# Side-chain swaps in a minibinder against a PIN domain-containing protein

The target is a PIN domain-containing protein from the Terrabacteria group: MNEMDVRLKEVCVDACLVVKLVINEPDSALADALFAWWQEQGVQLIAPVFCPVEIDSVIRRRTVITTPEERLTPEQAEIAFEAVQAIPLKTISVPGQRRRGWELAKELKLPVVYDSHYLALAELRNCDFWTSDARLYNNVKGRLPYVHLLSEFASELMR

The starting design is an 83-residue minibinder: MENIFKISKEDLAIAFLYLERQIEKKLDDETLEKLLSANFEEFEEIIKEHGIFVSPRFLEYLKQLFEYNGNNFAKVLAYIEKQ

Here is the predicted structure of the unmutated complex.
Amino acid sequence: MNEMDVRLKEVCVDACLVVKLVINEPDSALADALFAWWQEQGVQLIAPVFCPVEIDSVIRRRTVITTPEERLTPEQAEIAFEAVQAIPLKTISVPGQRRRGWELAKELKLPVVYDSHYLALAELRNCDFWTSDARLYNNVKGRLPYVHLLSEFASELMR
Amino acid sequence: MENIFKISKEDLAIAFLYLERQIEKKLDDETLEKLLSANFEEFEEIIKEHGIFVSPRFLEYLKQLFEYNGNNFAKVLAYIEKQ
Repeated sequence: MNEMDVRLKEVCVDACLVVKLVINEPDSALADALFAWWQEQGVQLIAPVFCPVEIDSVIRRRTVITTPEERLTPEQAEIAFEAVQAIPLKTISVPGQRRRGWELAKELKLPVVYDSHYLALAELRNCDFWTSDARLYNNVKGRLPYVHLLSEFASELMR
Repeated sequence: MENIFKISKEDLAIAFLYLERQIEKKLDDETLEKLLSANFEEFEEIIKEHGIFVSPRFLEYLKQLFEYNGNNFAKVLAYIEKQ
């Protein structure tokens, strides 16, 4: 099996990308298409063990944000919370991830380690990492070729 | 329609486009005929059986569209075409 085949077996996804499948956001349809592509290819979704807690925090925050048109009712938040649990996301921790996440945060000058744990997991699993966080992507593009921004998939669909 | 979904016309068009592309690619004509006459429960079973991906947020919107369009997928599609 070559490197490309291994990379297609797993993909690391961050919380903000998963949230687009359960809460309507401007690029949710693009996220739908990307996850449909991964399902068609038999790709397993992976993330750090804390990813579900990050997702829960995003949903919970949406119930108390100040922007009324973006605010979720308690009932809507319950629906989103339950819907997340149906997404076949495998949360894992691998040997060396904590140390590598620490070193990546220092190397990339990240003030917290959550993003670098995603980066470390993808690196150690030899798979791609997809995010919708343009700031993270721009900080690491050209240095970590396995990191992809959701908007890149729009370009791929045009081909 | 309800503000709770906040789905733009552009997002809906894209979401339906990818749903239709999967249907075209993965369903034969006989199964497509069954899908067009399906209620929501039957629709959900057919898409799961054939590996058609519908995100949870979009499935929830579709469920409401079924409810407002006679619980029939062909009528849902006709409604969307008018939009």

The site on the target is largely helical. It offers nonpolar side chains such as Leu21, Val22, Ala29, Ala33 and Phe35, acidic groups at Asp32 and Glu40, and a loop bearing Asn24. The binder meets it with its N-terminal loop, helix 1, and the loop leading into helix 4.

Nothing here was measured: structures and outcomes alike are computed. Each step makes one or more swaps in the binder, starting from the running best.

## Step 1: Phe5→Ile and Asp11→Glu

The binder's Phe5 hydrogen-bonds through its backbone to target Asn24, while its Asp11 rests against target Ala29 and bonds to that residue's backbone. With Phe5→Ile and Asp11→Glu, predicted binding falls below the running best. The variant cannot be placed reliably. The longer glutamate may overshoot the backbone, but either swap could be responsible.

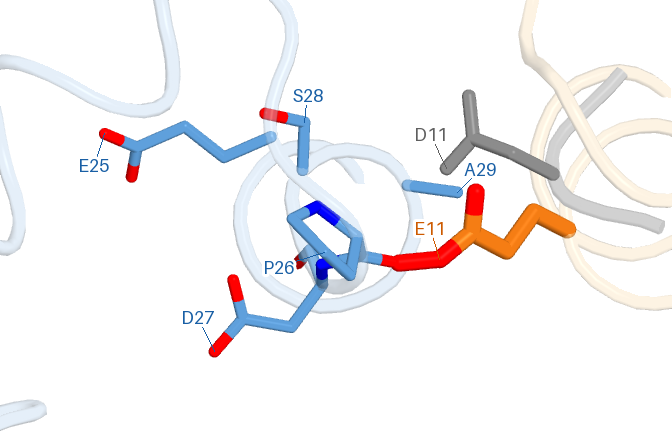
Asp11→Glu near target residues Glu25 to Ala29, with the old side chain gray, the new one orange and the target's residues blue. The close-ups each come from a single predicted structure, whose polar contacts are dashed; the discussion ignores those that don't recur across predictions.

## Step 2: Phe58→Ser

Phe58, in the binder's helix 4, only grazes target Asp32. Introducing Phe58→Ser lowers the predicted affinity and leaves the binding mode uncertain. So light a contact hardly explains the loss; the ring may instead support the binder's own fold.

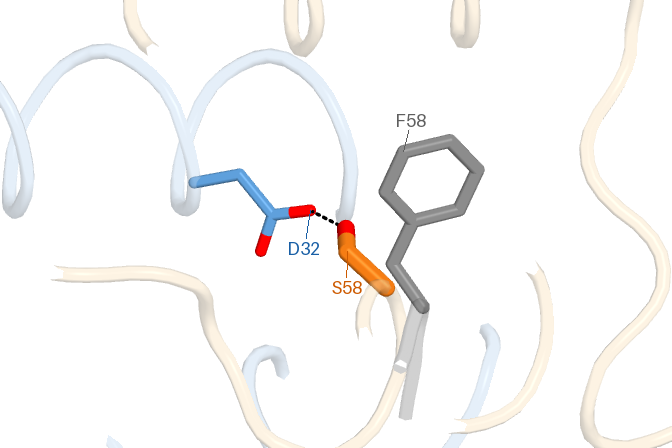
Phe58→Ser beside target Asp32.

## Step 3: Ile4→Tyr and Pro56→Phe

The binder's Ile4 makes a backbone hydrogen bond to target Gln76, and its Pro56 nestles against target Leu21, Val22 and Ala83. For the Ile4→Tyr, Pro56→Phe variant, computed affinity is far lower than for the running best. No dependable arrangement emerges. Phenylalanine could crowd the patch and forfeit proline's rigidity at the start of helix 4, though the tyrosine may also contribute.

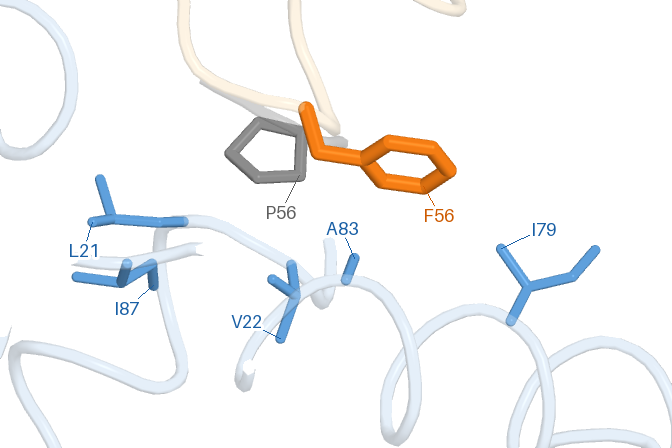
Pro56→Phe among target Leu21, Val22, Ile79, Ala83 and Ile87.

## Step 4: Tyr18→Val

Tyr18, on the binder's helix 1, lies against target Ala33 and Leu157. With Tyr18→Val, the modelled association improves greatly, and this variant becomes the running best. Valine keeps the Ala33 contact and gives up Leu157. A compact nonpolar group probably lets the helix sit more comfortably against the small alanine than a bulky ring does.

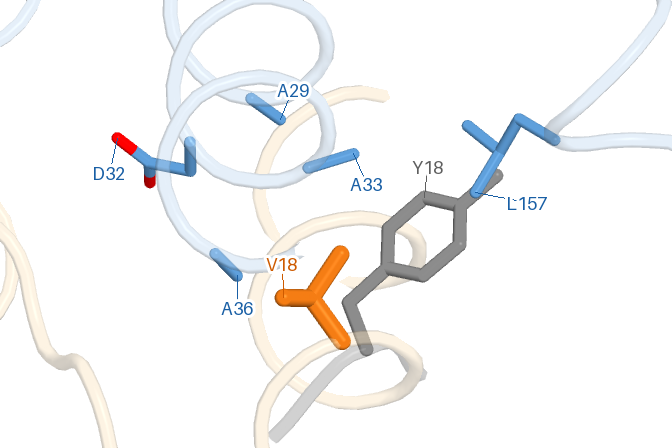
Tyr18→Val with target Ala29, Asp32, Ala33, Ala36 and Leu157.

## Step 5: Phe5→Tyr

In the running best, the binder's Phe5 leans on target Gln76 and Ile79 as well as bonding to Asn24. Carrying Phe5→Tyr, the binder is expected to attach about as firmly, so phenylalanine stays. Tyrosine merely brushes target Asn24 and Gln76, which suggests that the exact seating of this ring matters little.

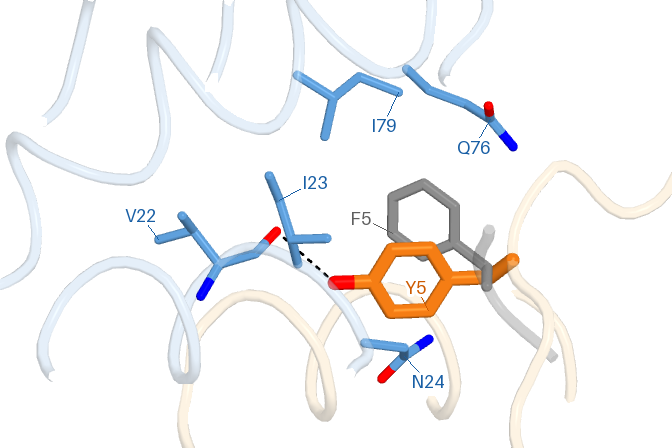
Phe5→Tyr near target Val22, Ile23, Asn24, Gln76 and Ile79.

## Step 6: Ile14→Glu and Ala15→Thr

The binder's Ile14 sits against target Ala29, and its Ala15 skims target Ala29 and Asp32. By the model's reckoning, the Ile14→Glu, Ala15→Thr variant is about as good a binder as the running best, which is retained. Both new side chains touch the target only lightly, and the binder's Asp11 stops resting on target Ala29. This edge of the interface appears to tolerate polar groups.

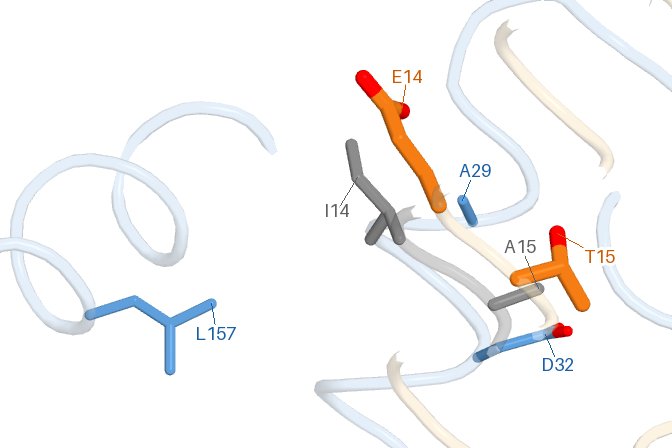
Ile14→Glu and Ala15→Thr near target Ala29, Asp32 and Leu157.

## Step 7: Gln22→Ala and Phe53→Met

The binder's Gln22 grazes target Ala36, whereas its Phe53 is bedded among target Leu21, Asp32, Phe35, Ala36 and Gln39. Gln22→Ala with Phe53→Met sends predicted binding far below the running best. The binder's position becomes uncertain. Flexible methionine plausibly fills this surface less well than a flat ring, although the swaps are not tested separately.

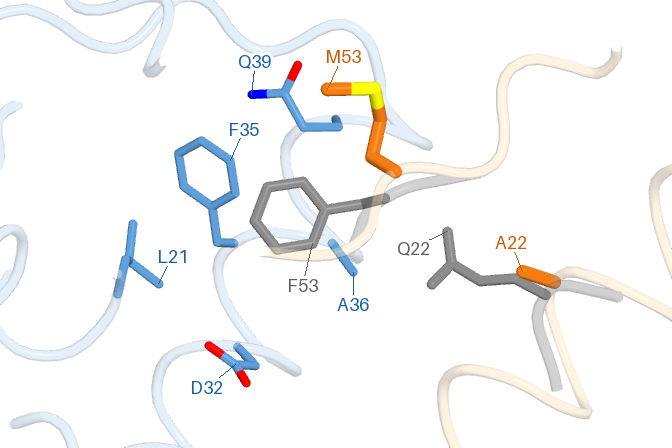
Phe53→Met and Gln22→Ala with target Leu21, Asp32, Phe35, Ala36 and Gln39.

## Step 8: Arg57→Tyr

The binder's Arg57 forms a salt bridge with target Asp32, a hydrogen bond with Asn24 and a backbone-to-backbone bond with Leu21, while lying along Leu21, Val22, Asn24 and Ser28. Introducing Arg57→Tyr sharply lowers the computed affinity. No trustworthy complex results, probably because a stiff, neutral ring cannot reproduce arginine's charged and polar contacts.

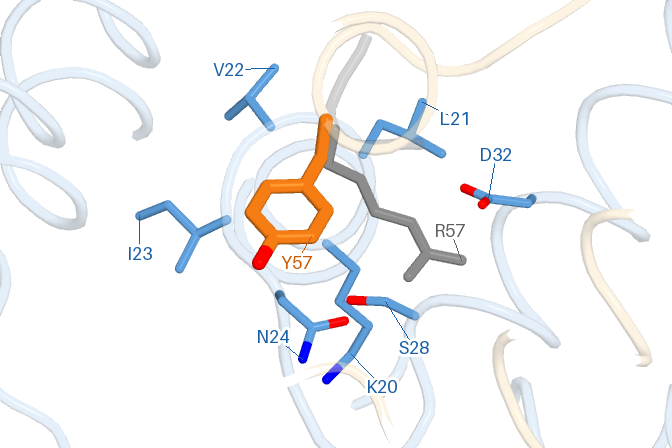
Arg57→Tyr beside target Lys20 to Asn24, Ser28 and Asp32.

## Step 9: Lys26→Arg and Ser55→Ala

The binder's Lys26 now just reaches target Gln39; its Ser55 touches target Leu21 and hydrogen-bonds to Asp32. For the Lys26→Arg, Ser55→Ala variant, predicted affinity is much lower than for the running best.

Arg26 skims target Gln39 and Glu40, and Ala55 keeps the Leu21 contact but cannot bond to Asp32. Elsewhere, the binder's Ile4, Lys6 and Arg57 gain contacts while Ile7 and Asp11 lose some. The missing hydroxyl is the likeliest cause, though it is not isolated.

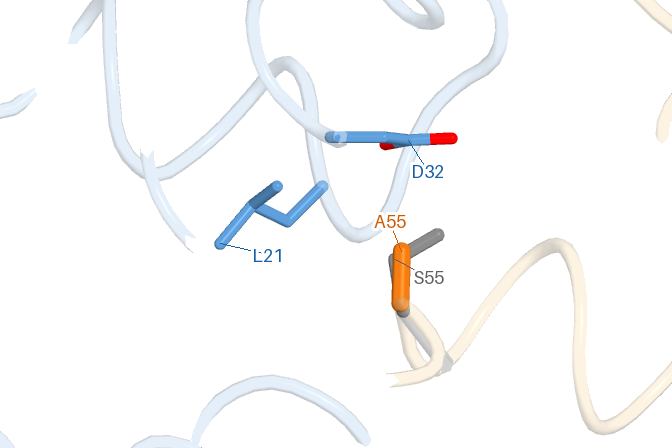
Ser55→Ala beside target Leu21 and Asp32.

## Step 10: Arg57→Lys

The binder's Arg57 links target Asn24 and Asp32 while lying along Leu21 and Val22. With Arg57→Lys, the modelled association deteriorates severely. The placement is unreliable even though the positive charge remains. Arginine's longer reach and flat guanidinium group, able to donate hydrogen bonds in several directions, seem to matter beyond charge.

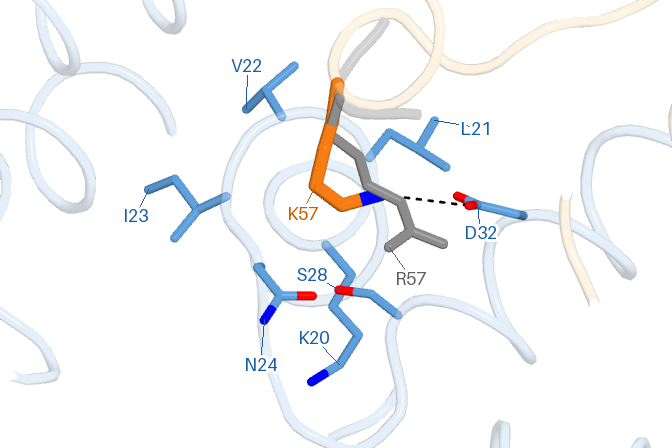
Arg57→Lys beside target Lys20 to Asn24, Ser28 and Asp32.

## Step 11: Gln22→Asn and Ser55→Asp

The binder's Gln22 has only a glancing contact with target Ala36, and its Ser55 touches target Leu21 and bonds to Asp32. Carrying Gln22→Asn and Ser55→Asp, the binder is predicted to attach far less firmly. It has no well-defined position. Aspartate would replace a hydrogen-bond donor with a negative charge facing target Asp32, a likely repulsion, although Asn22 may share the blame.

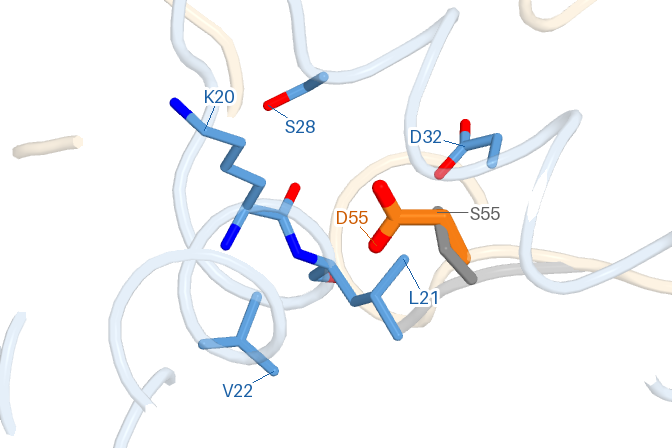
Ser55→Asp near target Lys20, Leu21, Val22, Ser28 and Asp32, with the variant laid onto the earlier design's pose.

## Step 12: Ile7→Thr and Arg57→His

The binder's Ile7 rests on target Asn24, which its Arg57 also engages along with Asp32. In the model's estimate, the Ile7→Thr, Arg57→His variant is a weaker binder than the running best.

The binder shifts, with Thr7 grazing target Ala29. Helix 1 gains contacts with target Leu30, Ala36 and Ala154, but the binder's Ile4 and Phe5 leave target Gln76 and its Asp11 loses the bond to Ala29. His57 keeps the backbone bond to target Leu21 and hydrogen-bonds to Asn24 and Asp32, without the salt bridge or the Val22 contact. Those retained bonds may explain a milder loss than with tyrosine or lysine, though Thr7 clouds the comparison.

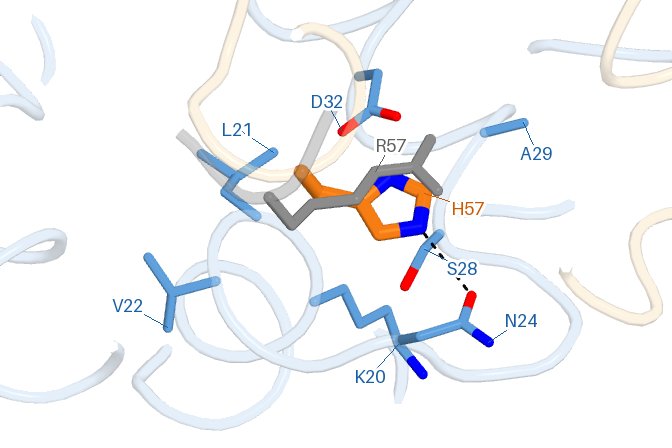
Arg57→His with target Lys20, Leu21, Val22, Asn24, Ser28, Ala29 and Asp32.

## Step 13: Glu2→Asp

Glu2, in the binder's N-terminal loop, has no lasting contact with the target. Glu2→Asp leaves predicted binding level with the running best and is not kept. Aspartate is equally unengaged, so shortening this acid probably changes little.

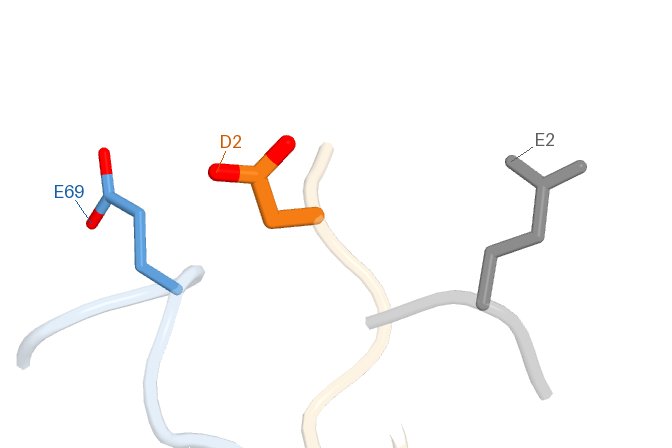
Glu2→Asp near target Glu69, with the old binder laid onto the new pose.

## Step 14: Phe16→Tyr and Glu60→Leu

Neither Phe16 in the binder's helix 1 nor Glu60 in its helix 4 touches the target consistently. Introducing Phe16→Tyr and Glu60→Leu raises the predicted affinity, and both swaps pass into the running best.

Tyr16 stays clear of the target, while Leu60 brushes target Ile79. The binder's Ile4 and Ile7 no longer lean on target Gln76 and Asn24, respectively. Leucine may suit the nonpolar Ile79 better than an acid does, but the contacts explain little and neither swap can be credited alone.

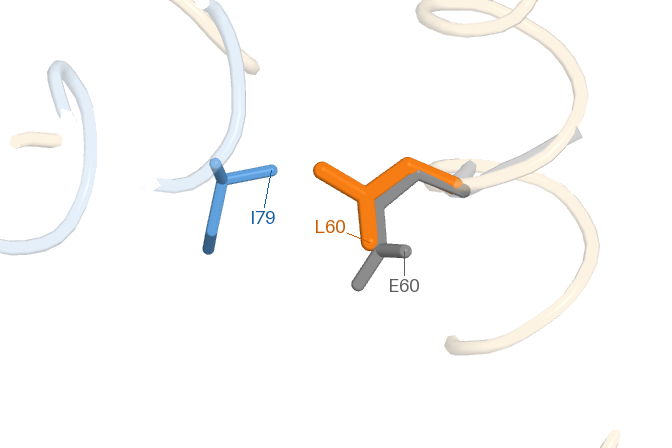
Glu60→Leu beside target Ile79.

## Step 15: Phe58→Ser

In the updated running best, the binder's Phe58 still only grazes target Asp32. For the Phe58→Ser variant, computed affinity is far lower. Serine gains a hydrogen bond to target Asp32, and the binder's Lys6 a backbone bond to target Asn24. However, Phe5 loses its contact with target Gln76, Asp11 its bond to target Ala29, and Arg57 its packing against target Leu21. As in step 2, the ring may brace the binding surface, a role that a new hydrogen bond would not replace.

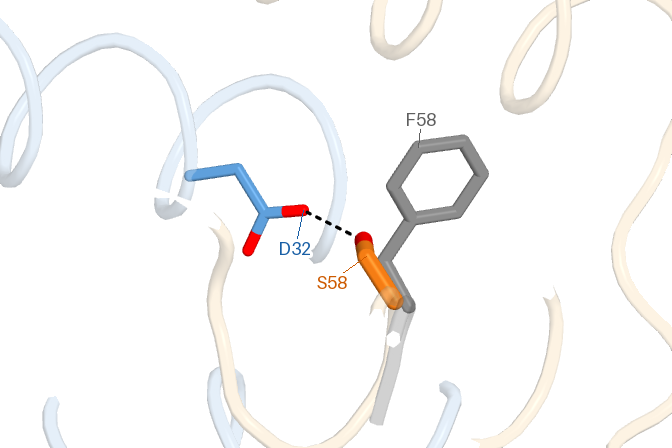
Phe58→Ser next to target Asp32.

## Step 16: Phe5→Tyr

The binder's Phe5 still bonds to target Asn24 and leans on Gln76 and Ile79. With Phe5→Tyr, the modelled association seems to hold, and the running best stands. Tyrosine keeps the backbone bond but loses the packing, again suggesting that those ring contacts contribute little.

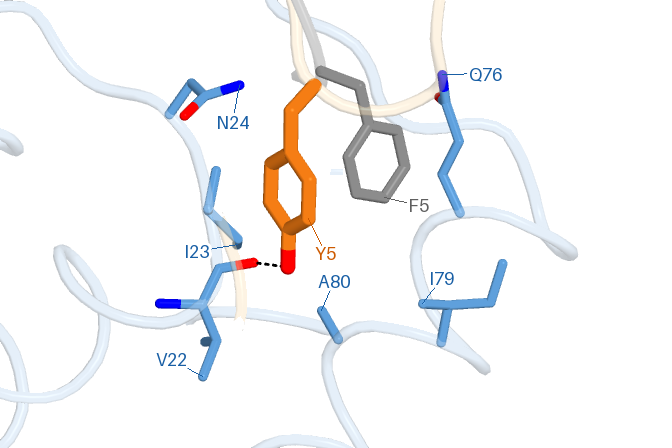
Phe5→Tyr near target Val22, Ile23, Asn24, Gln76, Ile79 and Ala80.

## Step 17: Glu20→Lys and Ala78→Glu

The binder's Glu20, in helix 1, and Ala78, in helix 5, make no persistent contact with the target. Carrying Glu20→Lys and Ala78→Glu, the binder is expected to attach about equally firmly, and neither swap is adopted. Both new charges stay away from the target, which probably accounts for the indifference.

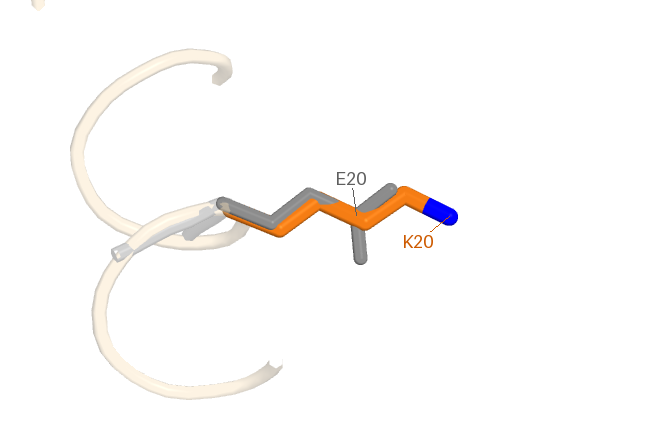
Glu20→Lys, with no target residue close enough to be drawn.

## The final design

The best design overall comes from step 14 and carries Phe16→Tyr, Tyr18→Val and Glu60→Leu. It is predicted to bind far better than the start, with a confidently modelled interface.

Its sequence is: MENIFKISKEDLAIAYLVLERQIEKKLDDETLEKLLSANFEEFEEIIKEHGIFVSPRFLLYLKQLFEYNGNNFAKVLAYIEKQ

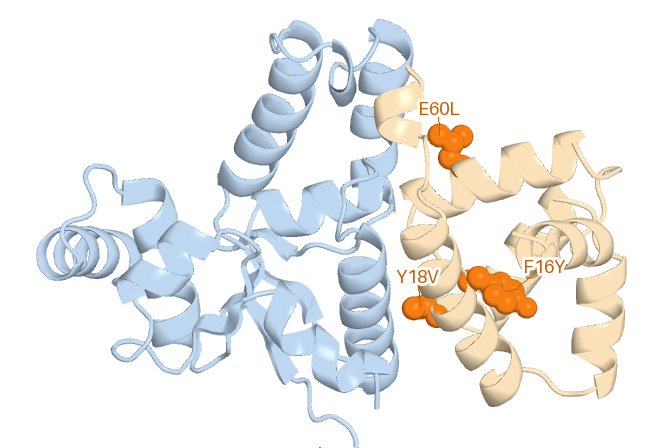
The whole final complex, with the target pale blue, the binder pale orange and the side chains that differ from the start as orange spheres.

## What this target wants from a binder

The predictions favor an interface centred on binder positions 53 to 57, facing target Leu21 and Asp32. Arginine at 57, spanning target Asn24 and Asp32, is the clearest preference. The models also favor an aromatic ring at 53, a small hydrogen-bond donor at 55 and proline at 56, although these positions are tested only in paired swaps. Phenylalanine at 58 appears to support this segment.

On helix 1, the predictions favor compact valine over tyrosine at 18, opposite target Ala33, and the pairing of Tyr16 with Leu60 from helix 4 adds a further computed gain. The binder's Asp11 bond to target Ala29, Lys25 salt bridge with target Glu40 and Gly51 backbone bond to target Gln39 persist in the final model, but their individual worth is untested. Binder positions 2, 14, 15, 20 and 78 tolerate the swaps tried, and position 5 accepts tyrosine.

The predictions argue against replacing Arg57, even with lysine, or shrinking Phe58 to serine. More tentatively, they discourage bulk at 56, methionine at 53, and either removing the hydroxyl at 55 or placing an acid there opposite target Asp32.